Engineer: The target is a bacterial MPN domain-containing protein, possibly just one domain of it: MSLVWISESVMRELCTEADRAYPLETGGVLAGYVADNGEPVVRAVVGPGPEAVHNRHRFTPDHAWQCRQLDILFSESSGASTYVGDWHTHPDGLPQMSWLDRRTLRSIARHRDAGVARPLMLIGGGSIGEWDWVGHRYRGARLFGLLSESDEVETRTF

The starting binder is a nanobody, numbered straight along its chain: QVQLVESGGGLVQAGGSLRLSCAASGSISDNDVLGWYRQAPGKQRELVAVIDSEDDTNYADSVEGRSTISSDNAKNTVYLQLSSLKPEDTAVYYCNAYNIGFYPYRGDYDYWGQGTQVTVSS

Modelled complex:
Amino acid sequence: MSLVWISESVMRELCTEADRAYPLETGGVLAGYVADNGEPVVRAVVGPGPEAVHNRHRFTPDHAWQCRQLDILFSESSGASTYVGDWHTHPDGLPQMSWLDRRTLRSIARHRDAGVARPLMLIGGGSIGEWDWVGHRYRGARLFGLLSESDEVETRTF
Amino acid sequence: QVQLVESGGGLVQAGGSLRLSCAASGSISDNDVLGWYRQAPGKQRELVAVIDSEDDTNYADSVEGRSTISSDNAKNTVYLQLSSLKPEDTAVYYCNAYNIGFYPYRGDYDYWGQGTQVTVSS
């Protein structure tokens, strides 16, 4: 089973924002790096931004704000922290990918400027104080419907 | 700007079939999800079926096995074939084009047609 490493401070920020937005969806982007063994290491989280639109079943981030935050993180880390994936919540739901989540992850993986061939999508399911976080990582294009495009990955804190 | 125009609705008896069409004017992106939703009187709008640019589809449980969504890229048109119609399928059916946004691509627009009435009599 492949692993994704998430700093404890990132995990706290994720849970705090998830609690704050409940029962509405929230989300953002994840920054860090991919270790030599291919495992992503998430060191920073970018939240929804001040102009985000939160709904029960759909979330629209403040795109311009998120891009600025990623630029700041990149500069402050001297290039060590870059975009590695997305995160969002399913309030009162499961941390499983919807059809739309799978389509979105595929789009990220294929986008030349995202710079990540195997992006992470981290989904939190549950409610205030009771979030279950599951990582999903893009694998590749479907092969005649025989293989899923993403793998569920074990998350581990550090 | 994308405009969506639905057609093919009407009155049909239970057990019958209809084919709904949605013609799109303007450019459709590879990141667009095209779909059909419906709204019965006094109810919230609900998903019926969606299709992406690679013909991957998803259906609501209530119509699975009785509906087929398809697209004709040459005609910029999306179809919904409904069969074995029930009175519960009576609703206004709306076409939708949704552009998925993600880092670093700014998307998030959401276009709707004006709807076409489907009425299923007993």

Analyst: All structures and binding effects here are predictions from modelled interfaces, not measurements.

Engineer: Take D30N/N58Q/F102G. The binder's D30 makes a backbone hydrogen bond with target R103, N58 rests on target W99, and F102 lies against target S107, I108 and H111. Should this variant bind worse than the starting design?

Analyst: Yes, it is predicted to bind worse. N30 and Q58 keep their partners, but G102 only grazes the target. Binder Y105 picks up contacts with target H63 and S107, which apparently do not make up for the missing phenylalanine ring.

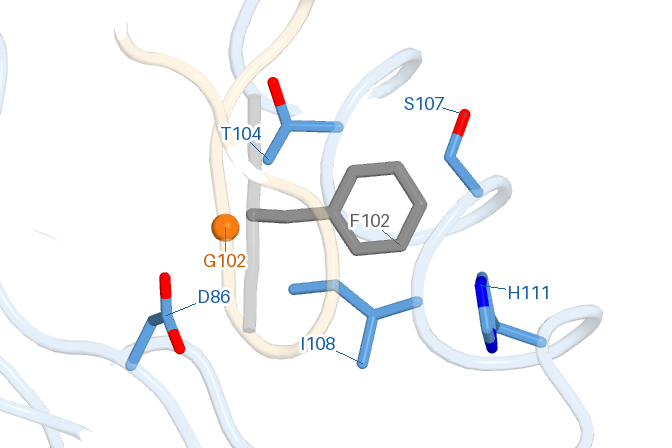
F102G near target T104, S107, I108 and H111, with the old side chain gray, the new one orange and target residues blue. Here and below, any dashes link polar atoms that lie close in one sampled model; the discussion ignores those that don't recur across predictions.

Engineer: In the binder's CDR3, Y98 leans on target R58 and L100, and R106 on target H63. Is Y98H/R106E a downgrade from the running best, still the starting design?

Analyst: Yes, a large predicted downgrade. H98 hydrogen-bonds to target R58 and still touches target L100, but E106 finds no stable partner. Binder D30, D52 and I100 also lose contacts, so the smaller ring or the reversed charge may disturb the wider fit.

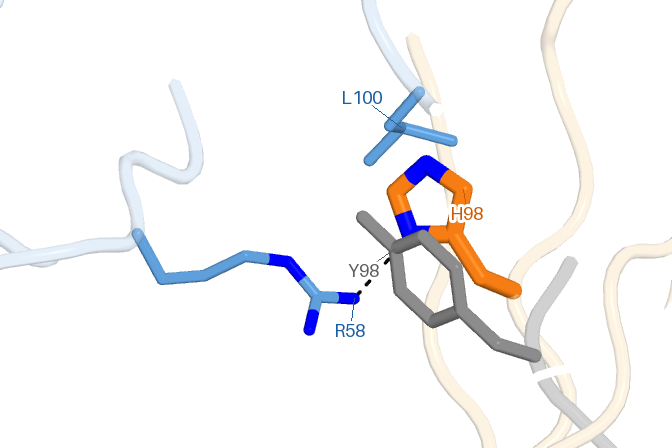
Y98H beside target R58 and L100.

Engineer: Binder Y103 sits against target C67, L70 and Y83, while Y105 only brushes target H63 and H111. Does Y103M/Y105S gain or lose affinity?

Analyst: It loses predicted affinity. M103 keeps target Y83 but trades C67 and L70 for V29 and Q66. S105 hydrogen-bonds to target H111, while binder P104 loses its hold on target H63 and H111. A flexible methionine may seat this loop less well than a ring.

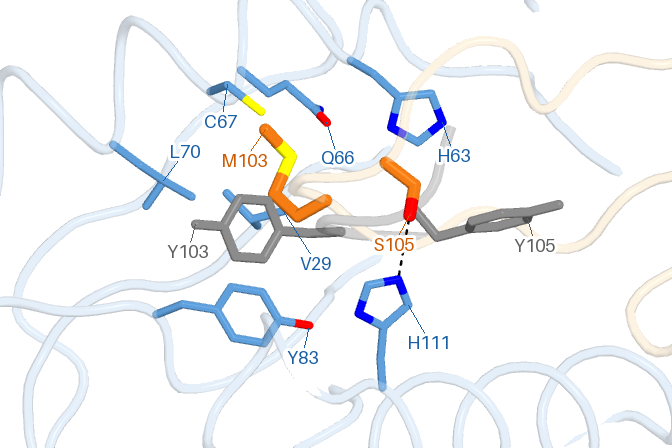
Y103M/Y105S with target V29, H63, Q66, C67, L70, Y83 and H111.

Engineer: Binder D56 touches target W99 and pairs with target R142, and binder I100 nestles against target L100, R103 and T104. Does D56N/I100D leave binding unchanged?

Analyst: No, predicted binding goes down. Neutral N56 loses the salt bridge. D100 gains one with target R103 and hydrogen-bonds to target T104, but leaves target L100. The new polar contacts probably cannot repay the lost charge pair and hydrophobic packing.

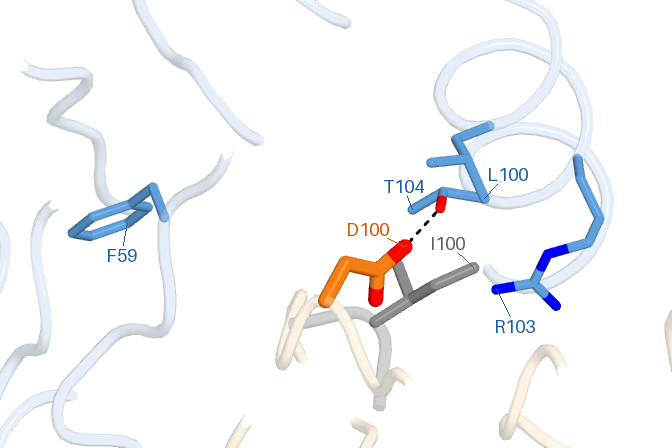
I100D near target L100, R103 and T104, with the old binder laid onto the new pose.

Engineer: Binder N31 skims target R103 and S107, E54 forms salt bridges with target R106 and R110, and N58 rests on target W99. Is N31H/E54D/N58Y a poorer binder?

Analyst: No, it is predicted to bind better and becomes the running best. H31 stays peripheral, D54 keeps both salt bridges, and Y58 still meets target W99. Tyrosine may cover the tryptophan more fully, and the shorter acid has less flexibility to lose, but no single swap can take the credit.

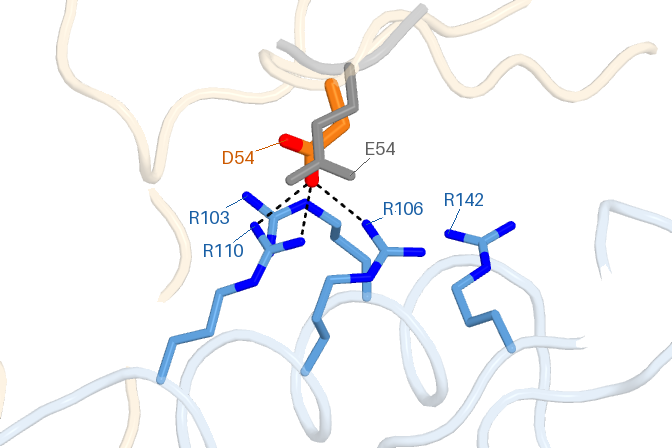
E54D among target R103, R106, R110 and R142.

Engineer: Building on that, binder D54 pairs with target R106 and R110, and Y105 lightly touches target H63 and H111. Is the binder worse after D54N/Y105Q?

Analyst: Yes, modelled binding is worse. Q105 is as marginal as the tyrosine, while N54 has no lasting contact. Asparagine is about the size of aspartate, so the missing charge is the likely cause.

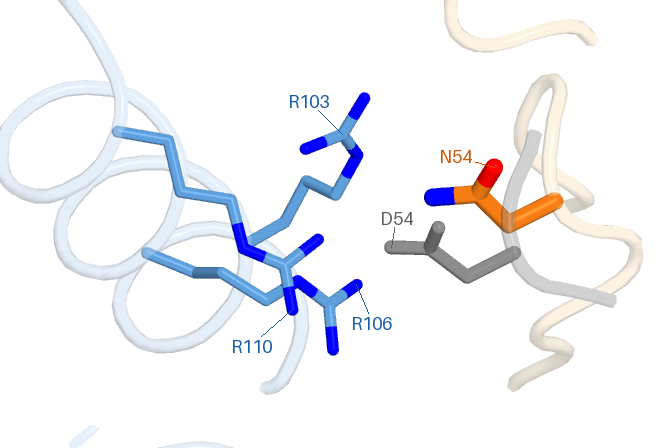
D54N near target R103, R106 and R110.

Engineer: Binder V50 packs against target W99, and D110 forms a salt bridge with target R58. In deciding what to keep, should we expect V50I/D110E to bind worse?

Analyst: No, it should bind better, and it takes over as the running best. Both residues keep their partners, so the contacts alone do not explain the gain. Each side chain grows by a carbon, perhaps letting I50 fit more snugly or E110 reach the arginine more easily.

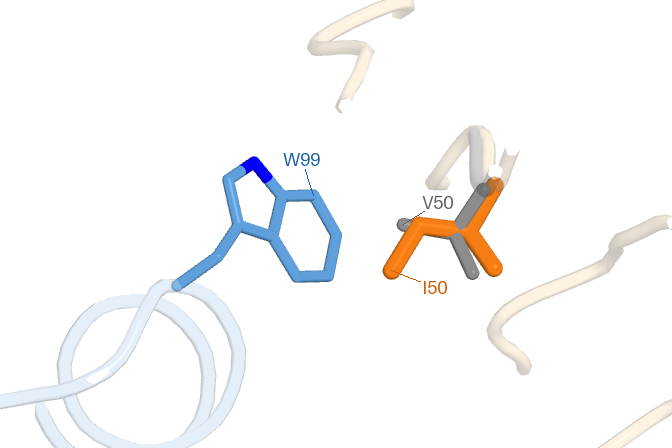
V50I beside target W99.

Engineer: Now binder I50 touches target W99, S53 hydrogen-bonds to target R103, and Y103 lies on target C67, L70 and Y83. Would I50W/S53A/Y103L count as a downgrade?

Analyst: Yes, a severe predicted downgrade, with no reliable pose from which to read contacts. Tryptophan might crowd the site, alanine lacks serine's hydroxyl, and leucine lacks the ring. Any of these could contribute.

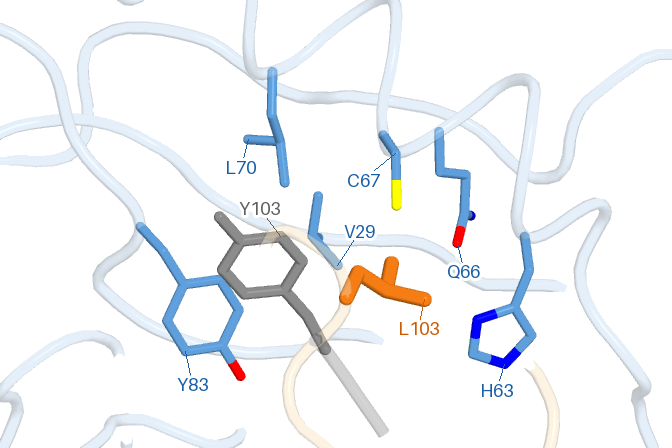
Y103L with target V29, H63, Q66, C67, L70 and Y83.

Engineer: Binder D54 pairs with target R106 and R110, F102 covers target S107, I108 and H111, and Y103 meets target C67, L70 and Y83. Does D54P/F102Y/Y103R gain or lose affinity?

Analyst: It loses a great deal of predicted affinity, and its placement is uncertain. Proline removes an acid and constrains the backbone, while arginine brings charge to a largely hydrophobic patch. The effect of F102Y cannot be separated from theirs.

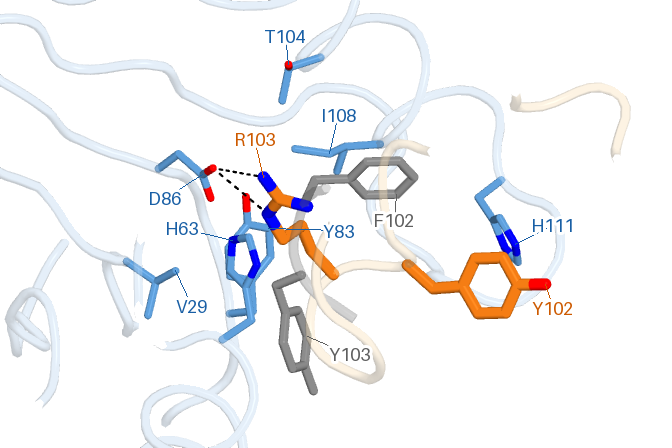
F102Y/Y103R near target V29, H63, Y83, I108 and H111.

Engineer: Binder V33 sits on target W99, and binder R106 on target H63. Does V33R/R106P leave binding as it is?

Analyst: No, predicted binding falls sharply and the binder shifts. R33 leaves target W99 to hydrogen-bond with target T104 and the backbone of target L100. P106 hardly reaches target H63, and binder D30 and S53 lose their bonds to target R103. A long cation may fit poorly in valine's place, and proline may distort CDR3.

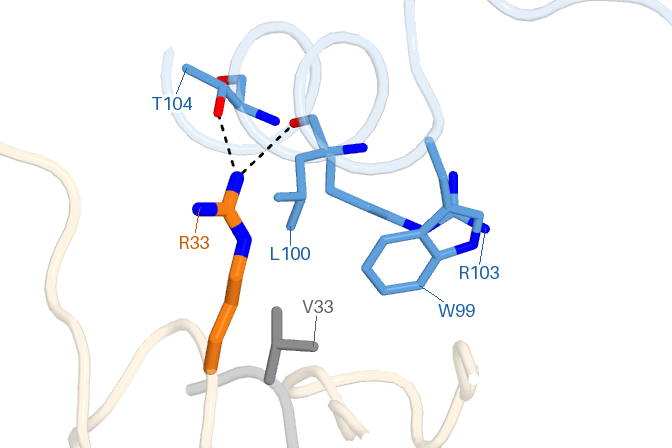
V33R with target W99, L100, R103 and T104.

Engineer: Binder T57 grazes target W99, Y98 packs against target R58 and L100, and Y105 skims target H63 and H111. Is T57S/Y98N/Y105F a poorer binder?

Analyst: Yes, far poorer in the prediction. S57 stays marginal and F105 settles onto target S107 and H111. N98 hydrogen-bonds to target R58 but loses its packing, and binder I100 comes away from target R103 and T104. As with histidine at 98, a hydrogen bond seems a poor substitute for tyrosine's broad face.

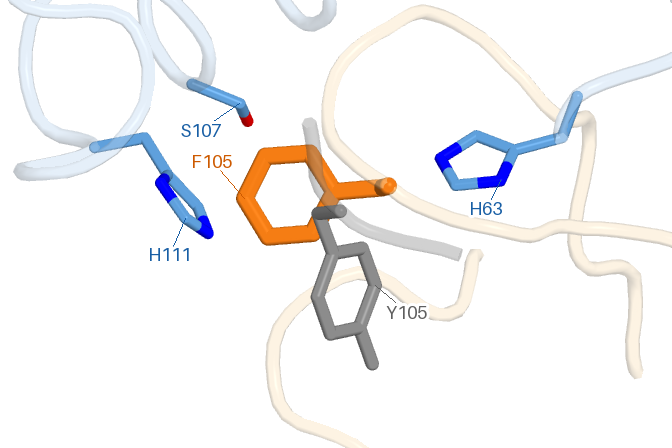
Y105F near target H63, S107 and H111.

Engineer: Binder D54 pairs with target R106 and R110, D56 now with target R106 and R142, and Y103 rests on target C67, L70 and Y83. Is the binder worse after D54Y/D56Q/Y103L?

Analyst: Yes, it is expected to bind much worse, and no dependable pose emerges. Removing both acids from beside the target's arginines while giving up the ring at 103 plausibly weakens separate anchors at once.

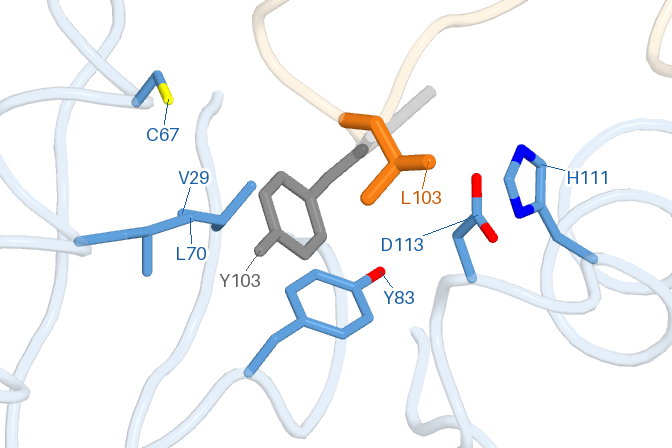
Y103L near target V29, C67, L70, Y83, H111 and D113.

Engineer: Consider D56W/Y105T. Binder D56 bridges target R106 and R142, whereas Y105 has only glancing contact with target H63 and H111. Should this variant bind worse?

Analyst: Yes, it should bind far worse, and the model cannot place it with confidence. Tryptophan replaces a well-paired charge with bulk, which is the likelier problem, though threonine could also alter the CDR3 loop.

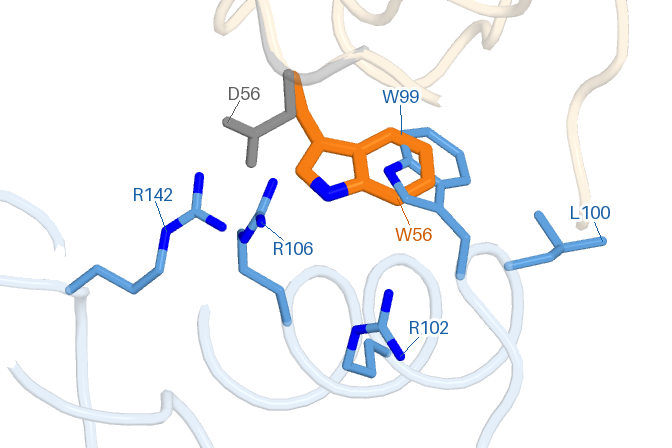
D56W near target W99, R106 and R142, with the variant laid onto the earlier design's pose.

Engineer: Binder Y58 lies on target W99, Y98 on target R58 and L100, and Y103 on target C67, L70 and Y83. Is Y58W/Y98R/Y103F a downgrade?

Analyst: Yes, a large one by prediction. W58 and F103 keep their partners, and F103 adds target V29. R98, however, puts a positive charge next to target R58 and no longer packs against target L100. That repulsion is the leading suspect.

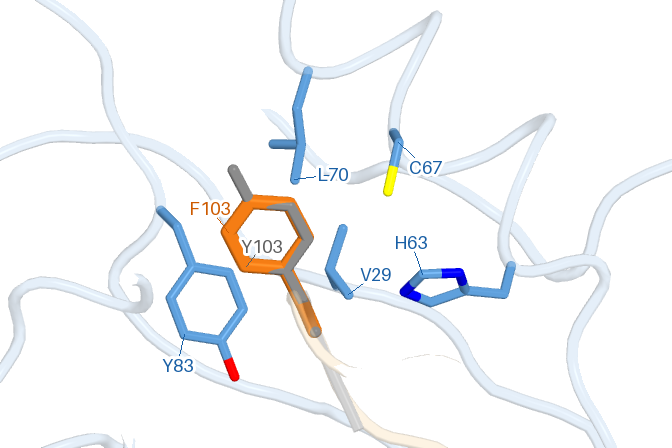
Y103F with target V29, H63, C67, L70 and Y83.

Engineer: Binder D54 forms salt bridges with target R106 and R110, and binder E110 with target R58. Does D54E/E110T gain or lose affinity?

Analyst: Predicted affinity drops steeply. E54 keeps both bridges, as in the starting design, but T110 scarcely reaches target R58, and binder S53 loses its bond to target R103. Losing the acid at 110 probably matters most, although the longer one at 54 may contribute.

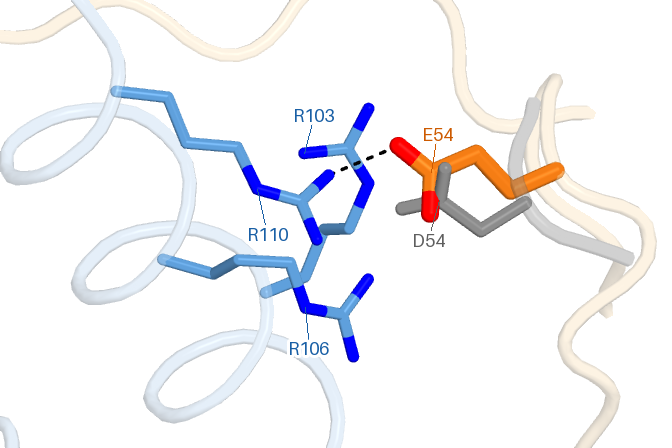
D54E near target R103, R106 and R110.

Engineer: Binder Y58 touches target W99, binder I100 touches target L100, R103 and T104, and D108 touches target T60. Does Y58R/I100L/D108K leave binding unchanged?

Analyst: No, computed binding goes down substantially. R58 on the binder still meets target W99, and K108 reaches target T60, P61 and the F59 backbone, but the new leucine keeps only target R103. Isoleucine's branching may fit better, and added positive charge probably suits this arginine-rich surface badly.

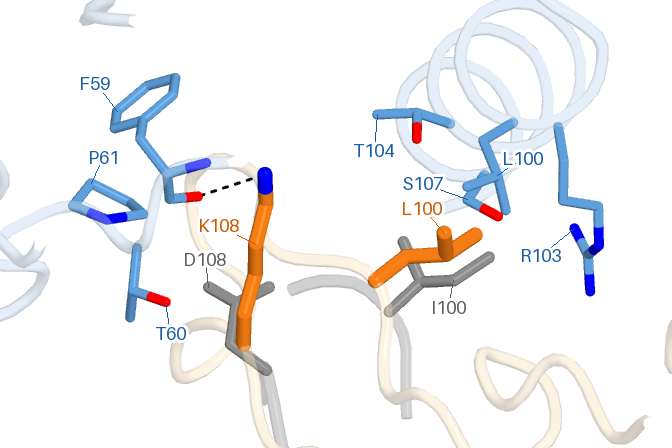
I100L/D108K with target F59, T60, P61, L100, R103 and T104.

Engineer: Binder F102 packs against target S107, I108 and H111, and Y103 against target C67, L70 and Y83. Is F102I/Y103L a poorer binder?

Analyst: Yes, a much poorer predicted binder. I102 loses target I108, and L103 leaves target C67 and Y83 for V29, H63 and Q66. Binder P104 also loses its backbone bond to target H63, although Y105 gains contacts. Hydrophobicity alone seems insufficient, suggesting that ring shape matters.

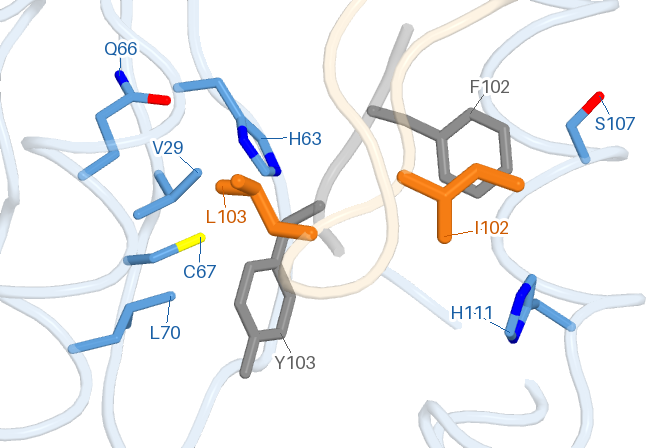
F102I/Y103L with target V29, H63, Q66, C67, L70, S107 and H111.

Engineer: Which design comes out best overall?

Analyst: The one carrying N31H/E54D/N58Y and V50I/D110E. It is predicted to bind far better than the start, with a confidently modelled interface: QVQLVESGGGLVQAGGSLRLSCAASGSISDHDVLGWYRQAPGKQRELVAIIDSDDDTYYADSVEGRSTISSDNAKNTVYLQLSSLKPEDTAVYYCNAYNIGFYPYRGDYEYWGQGTQVTVSS

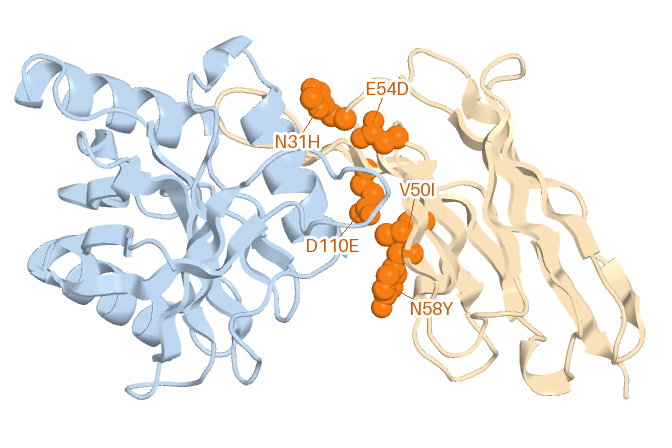
The whole final complex, with the target pale blue, the binder pale orange and side chains that differ from the start as orange spheres.

Engineer: What does this target want from a binder?

Analyst: The predictions favor acids facing its arginines: binder D52, D54 and D56 toward target R103, R106, R110 and R142, and binder E110 toward target R58. Binder S53 and the D30 backbone add hydrogen bonds to target R103.

They also favor close nonpolar packing. Binder V33, I50 and Y58 surround target W99, while binder Y98 and I100 cover target L100. At the CDR3 tip, F102 wants to stay aromatic against target I108 and H111, as does Y103 against target C67, L70 and Y83. Binder P104, R106 and D108 support the loop along target H63 and T60.

The modelled results argue against neutralizing the paired acids, adding positive charge near target arginines, removing the rings at binder 98, 102 and 103, or trading packing for isolated hydrogen bonds. Because the swaps come in groups, each position's preference remains an inference.